# Mutating a minibinder against Bacillus acyl carrier protein

Target, acyl carrier protein from Bacillus: MEIRNLSVNNLIEDITKMVVETLNLAEAPQHTEDLKTLGMDSLNTVSLIIKLEGCFNFEFDDHELHPKNFSTILNIIQLVENKISPK

Starting binder, 85 residues: PSRPVRELLAGIEARRPANAGSEEALELIDFLPDFVDRFAASDAPRSMSPAEREALERVLLRRFRVIAPRDRERLLELHRALAAQ

In silico complex, binder last:
Amino acid sequence: MEIRNLSVNNLIEDITKMVVETLNLAEAPQHTEDLKTLGMDSLNTVSLIIKLEGCFNFEFDDHELHPKNFSTILNIIQLVENKISPK
Amino acid sequence: PSRPVRELLAGIEARRPANAGSEEALELIDFLPDFVDRFAASDAPRSMSPAEREALERVLLRRFRVIAPRDRERLLELHRALAAQ
């Protein structure tokens, strides 16, 4: 039995909103845009990690917390999807 | 020091030879000093709740689990700054 993927669209929306709020952006960036060029730094990366773990009720594994994994919204969506999707 | 800090320090001591030259450790070398400087300059040390501080400590401890010995001193500085308020 397959479940329709409406919650994936909500996931994308929620993560994008969190990034916009964390970086204090005027508008949502493209998902492939390098977040460092938009003001992502070490402090707000940690802030975003805390928000993601709290909002989606999981903890990243140690190796998932590399700075490269938070370079774009697409990277972040893929990480969170992998953590909250079974299997 | 707190229990999470003691566990981190014990882990660093146990892994000291294996951490040398690690690609993960190299990528984290610049991140930790940059984070400490930005954190100290921000409003977070004065405005952070106890729950937020605990969450921050957990993320930082997980992120820096593979740490070279000299980075241990930066982690101690970070934890002192967190504990100061």

The site on the target combined a hydrophobic helical face (L43, V46, I49, I50), neighboring S42 and L65, and an acidic rim (D41, E53, E59, D62). The starting binder met it with helices 2 and 4.

Nothing here was measured in a lab: all structures and outcomes were computed. Each design was built on the best so far, called the working design, and compared with it.

## F to A at position 39

One would expect this variant to bind more weakly than the working design. Binder F39 had rested against target L43, and with alanine there the model could not place the binder reliably. Trading a ring for a methyl group probably left that leucine poorly covered.

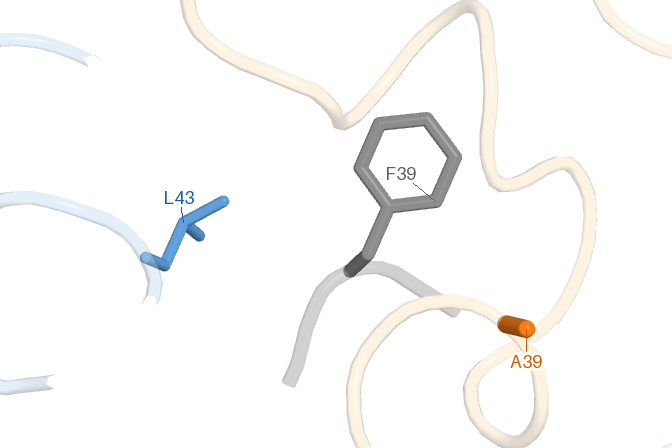
F to A at position 39 near target L43, overlaid on the earlier pose, with the old side chain gray, the new one orange and target residues blue. Each close-up shows one of several predicted models, with close polar atoms joined by dashes; the text goes by what most predictions agree on, which may be fewer bonds.

## E to S at position 24, E to H at 27, S to F at 42, A to L at 55

Predicted engagement of the target waned with these mutations. Binder E24 had leaned on target H66, while binder E27, S42 and A55 only grazed target H66, L43 and I50, respectively. The variant's placement was uncertain, so no one mutation could be blamed.

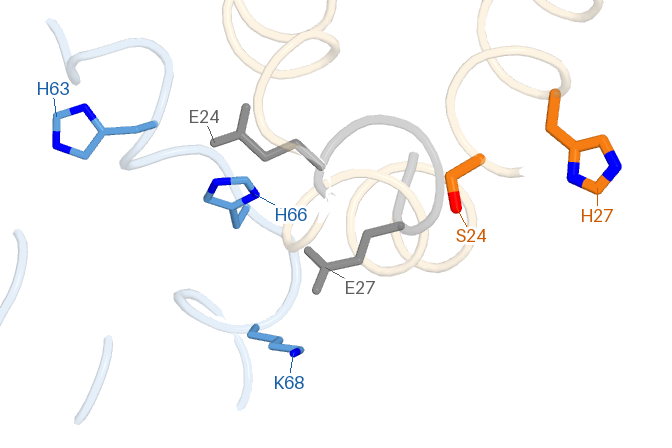
E to S at position 24 and E to H at 27, overlaid on the earlier pose, with target H63, H66 and K68.

## E to Y at position 27, D to S at 34, V to F at 59, R to Y at 65

In the model, this variant performed worse than the working design. Binder D34 had hydrogen-bonded to target S42, V59 had sat against target V46 and I49, and R65 had formed a salt bridge with target D62. No dependable pose emerged. Crowding at 59 or the lost charge at 65 could have contributed.

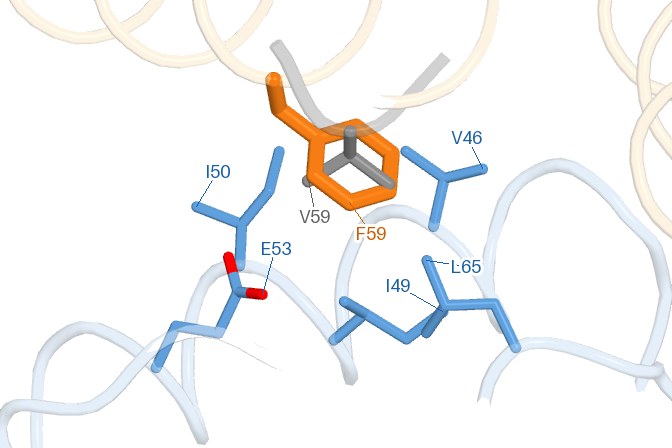
V to F at position 59, with target V46, I49, I50, E53 and L65.

## F to V at position 35, R to E at 65

This pair made the predicted interaction weaker. Binder F35 had covered target S42, L43 and V46, and valine has much less reach. Glutamate at 65 put a negative charge where arginine had paired with target D62. Either might explain why the complex became ill-defined.

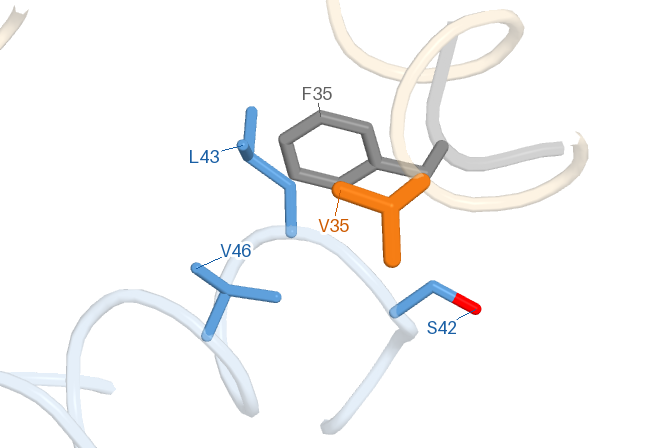
F to V at position 35, with target S42, L43 and V46.

## E to Q at position 27, R to Y at 38

With these mutations, binding was presumably reduced. Binder E27 had only brushed target H66, but R38 had lain against target L43 and formed a salt bridge with D41. Tyrosine cannot supply that charge, making it the likelier culprit, though the unresolved pose left this open.

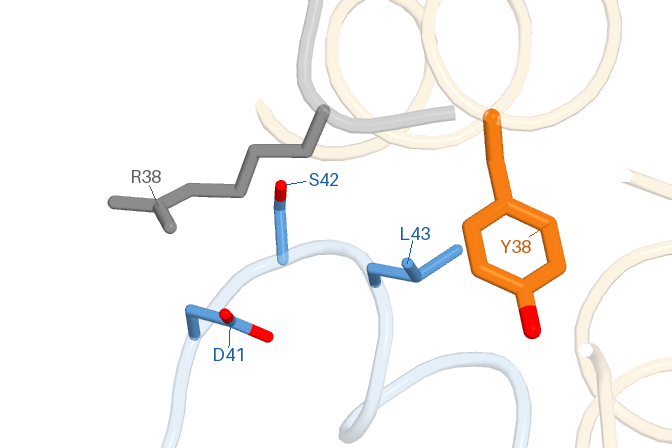
R to Y at position 38, overlaid on the earlier pose, with target D41, S42 and L43.

## R to K at position 58

By the model's reckoning, this variant was a weaker binder than the working design. Binder R58 had no consistent target contact and lysine kept its charge, yet the docking became uncertain. The contacts did not explain it.

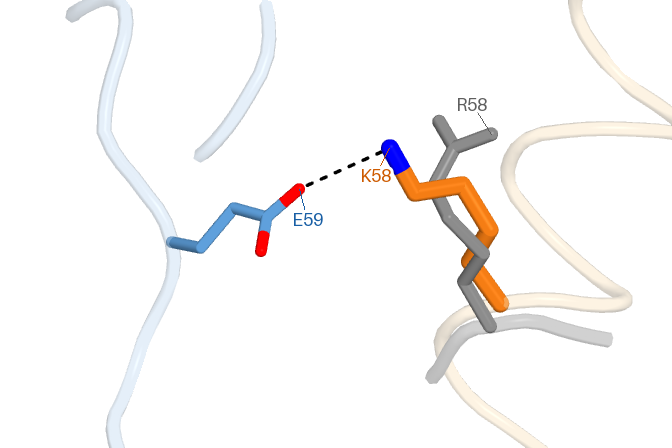
R to K at position 58, with target E59.

## R to N at position 62

One would expect this variant to hold the target less tightly. Binder R62 had formed salt bridges with target E53 and E59 and a hydrogen bond to the backbone of F60. Short, neutral asparagine probably could not span those partners, and no convincing arrangement was found.

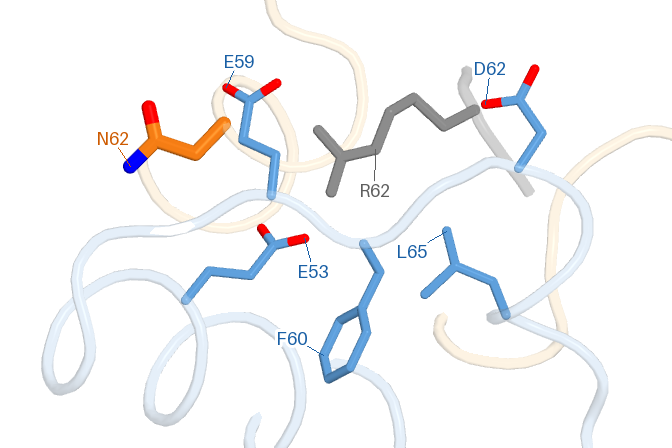
R to N at position 62, overlaid on the earlier pose, with target E53, E59, F60, D62 and L65.

## R to F at position 38, L to W at 56, R to K at 58, R to W at 62

Modelled engagement of the target fell. Aromatic rings replaced the binder arginines paired with target D41, E53 and E59, and tryptophan added bulk where L56 had met target V46. The mutation at 58 had also been unfavorable alone. With the pose in doubt, these effects could not be separated.

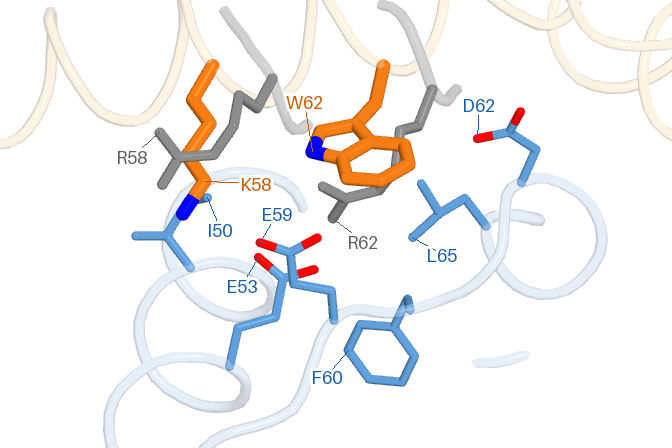
R to W at position 62 and R to K at 58, with target E53, E59, F60 and D62.

## E to D at position 24, L to A at 60

This variant was predicted to perform worse than the working design. Both mutations shortened binder side chains: E24 had touched target H66, and L60 had skimmed target V46. The model settled on no clear complex, perhaps because the smaller residues lost reach or weakened the binder's own packing.

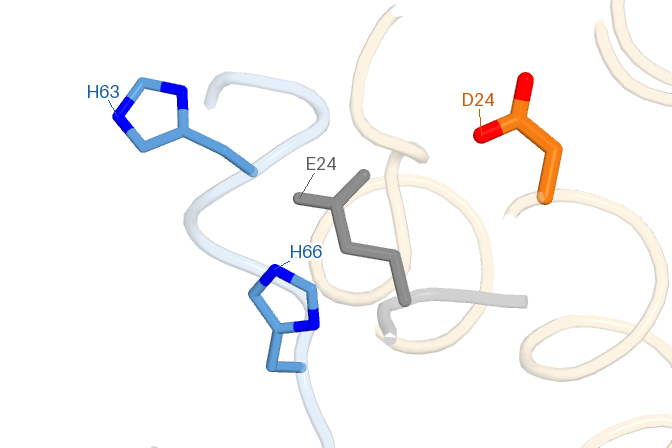
E to D at position 24, overlaid on the earlier pose, with target H63 and H66.

## E to D at position 27, F to L at 35, A to M at 55, R to Y at 62

Relative to the working design, these mutations weakened the computed interaction. Binder positions 27 and 55 had been marginal contacts, but the variant also gave up the F35 ring over target V46 and the R62 charge beside target E53 and E59. Those losses seemed the likelier causes, although there was no trustworthy pose to inspect.

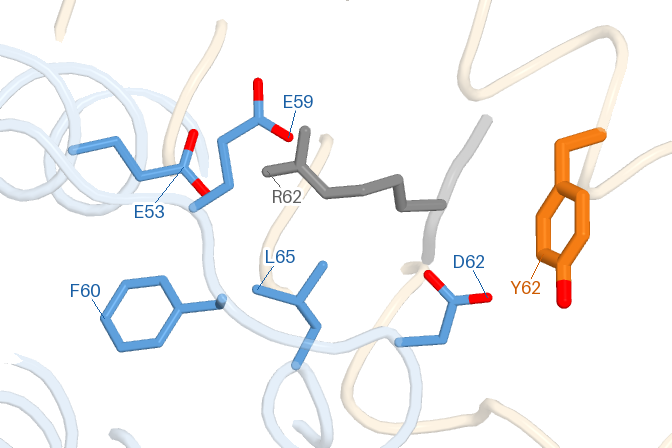
R to Y at position 62, overlaid on the earlier pose, with target E53, E59, F60, D62 and L65.

## A to W at position 44

With this mutation, binding was presumably enhanced. Binder A44, on helix 3, had made no lasting target contact, whereas tryptophan reached target L43, S47 and I50. Its broad ring likely buried hydrophobic surface that alanine could not reach. Binder R58 also gained a salt bridge with target E59. This became the working design.

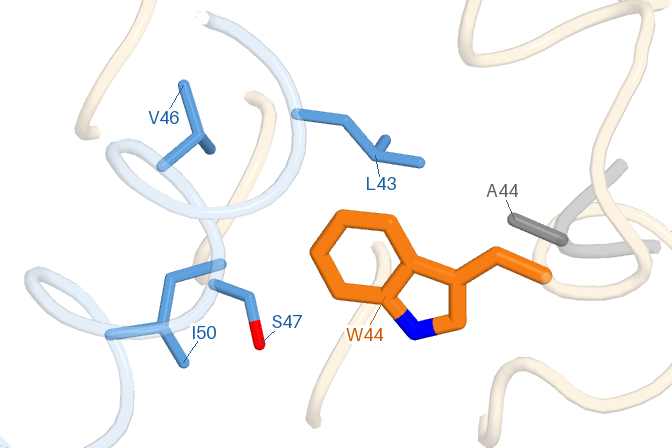
A to W at position 44, with target L43, V46, S47 and I50.

## R to S at position 38, F to V at 39

The model rated this variant a far weaker binder than the working design. Both original binder residues had contacted target L43, and R38 had also paired with target D41. Shrinking them together probably uncovered the leucine and removed the ion pair. Even with W44 present, the binder could not be positioned with any certainty.

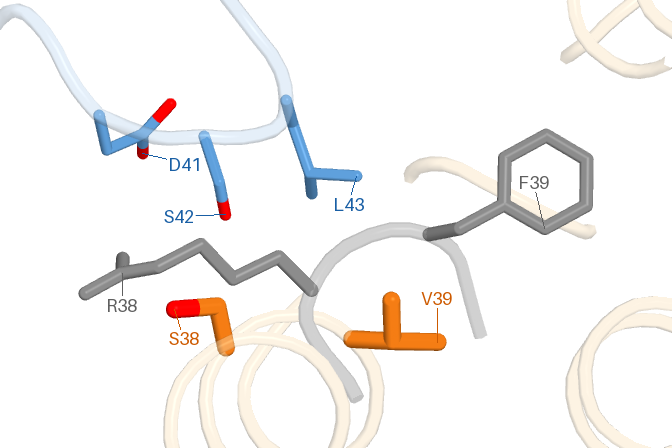
R to S at position 38 and F to V at 39, with target D41, S42 and L43.

## R to A at position 15, R to M at 63

One would expect this variant to bind much more tightly than the working design. Binder position 15, on helix 1, had no regular target contact before or after. At 63, methionine gave up arginine's hydrogen bond to the backbone of target L65 but still nestled against that residue. Binder F31 gained contacts with target T45 and P67, and V66 with target D62, while binder E27 lost a hydrogen bond to target H66.

A flexible, nonpolar side chain plausibly suited the leucine better than a charged one, but neither mutation was tested alone. Both were carried forward.

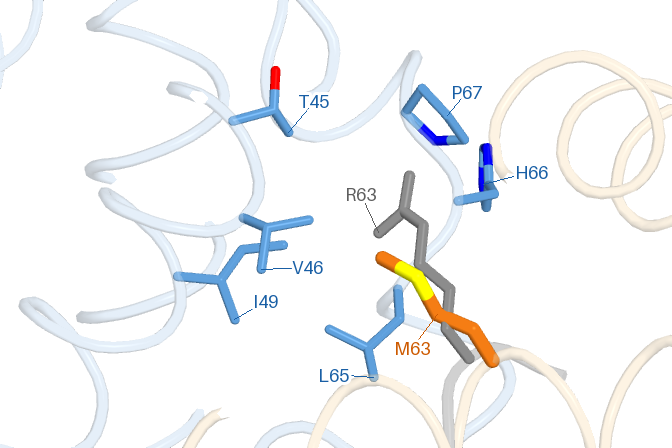
R to M at position 63, with target T45, V46, I49, L65, H66 and P67.

## D to S at position 34, R to S at 38, S to V at 42, W to Q at 44

Computed engagement of the target declined. Binder S34 still hydrogen-bonded to target S42, and binder V42 stayed peripheral. However, S38 lost the salt bridge to target D41, and Q44 kept none of tryptophan's contacts with target L43, S47 and I50. Binder R58 also let go of target E59. New links from binder E27 to target H66 and K68 apparently did not compensate.

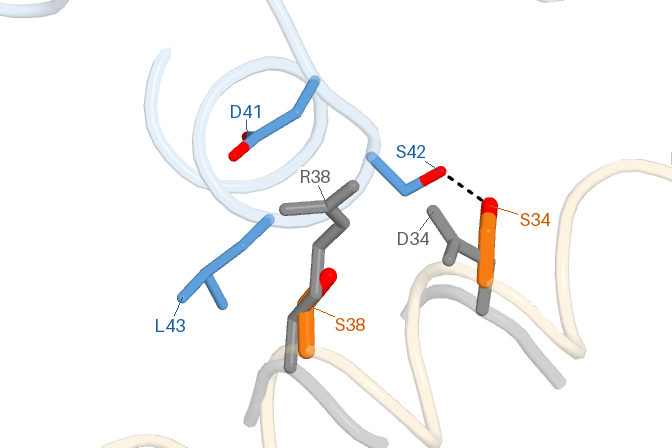
R to S at position 38 and D to S at 34, with target D41, S42 and L43.

## D to L at position 34, F to D at 35

Against the target, this variant was predicted to perform far worse than the working design. Binder L34 touched target L43 instead of hydrogen-bonding to S42, and D35 lost the hold F35 had on target S42, L43 and V46. Binder F31 also slipped off target V46. A carboxylate is costly to bury against nonpolar residues, so position 35 was the main suspect.

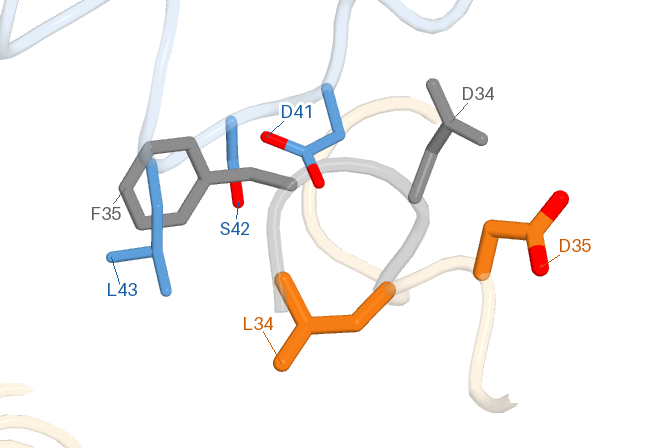
F to D at position 35 and D to L at 34, with the old binder overlaid on the new pose, beside target D41, S42 and L43.

## V to Q at position 5, P to A at 33, S to D at 47, R to G at 70

These mutations made the predicted interaction stronger. None of the four binder positions held a target contact before or after, yet binder E24 gained a backbone hydrogen bond to target H66 and a salt bridge with K68, and binder E27 regained its hydrogen bond to H66. The effect was presumably indirect; replacing a proline within helix 2 might have steadied that helix. All four were kept.

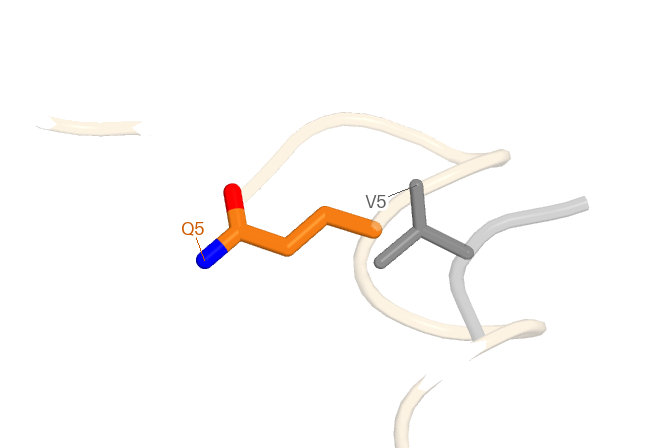
V to Q at position 5, with no target residue close enough to be drawn.

## The final design

That last design was the best overall, with a confidently modelled interface and far better predicted binding than the start. It carried Q5, A15, A33, W44, D47, M63 and G70.

Final sequence: PSRPQRELLAGIEAARPANAGSEEALELIDFLADFVDRFAASDWPRDMSPAEREALERVLLRMFRVIAPGDRERLLELHRALAAQ

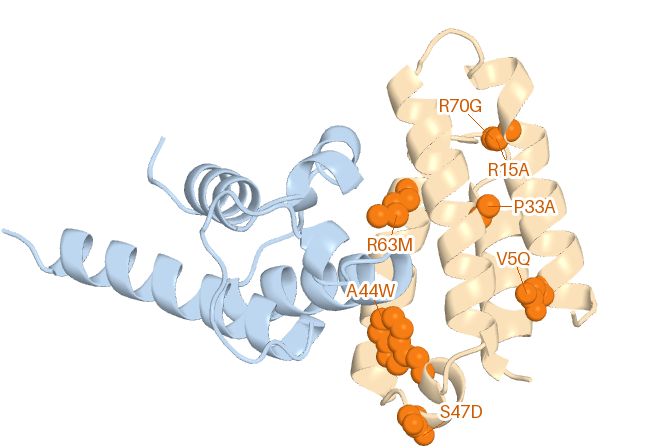
The final complex, with the target pale blue, the binder pale orange and side chains that differ from the start as orange spheres.

## What this target wants from a binder

The predictions favored large aromatic side chains at binder positions 31, 35, 39 and 44, covering the target face around L43, V46 and I50. Only 39 and 44 were tested singly. Nonpolar residues completed the patch, with binder A55 and L56 against target I50, V59 against I49 and M63 against L65.

At the acidic rim, they favored arginine: binder R38 for target D41, R58 for E59, R62 for E53 and R65 for D62. Single mutations supported this at 58 and 62. Binder D34 supplied a hydrogen bond to target S42, and E24 and E27 engaged the target's H66 and K68 edge.

The changes to avoid, on these predictions, were shrinking the aromatics, putting a charge at 35 and replacing the rim arginines, even with lysine at 58.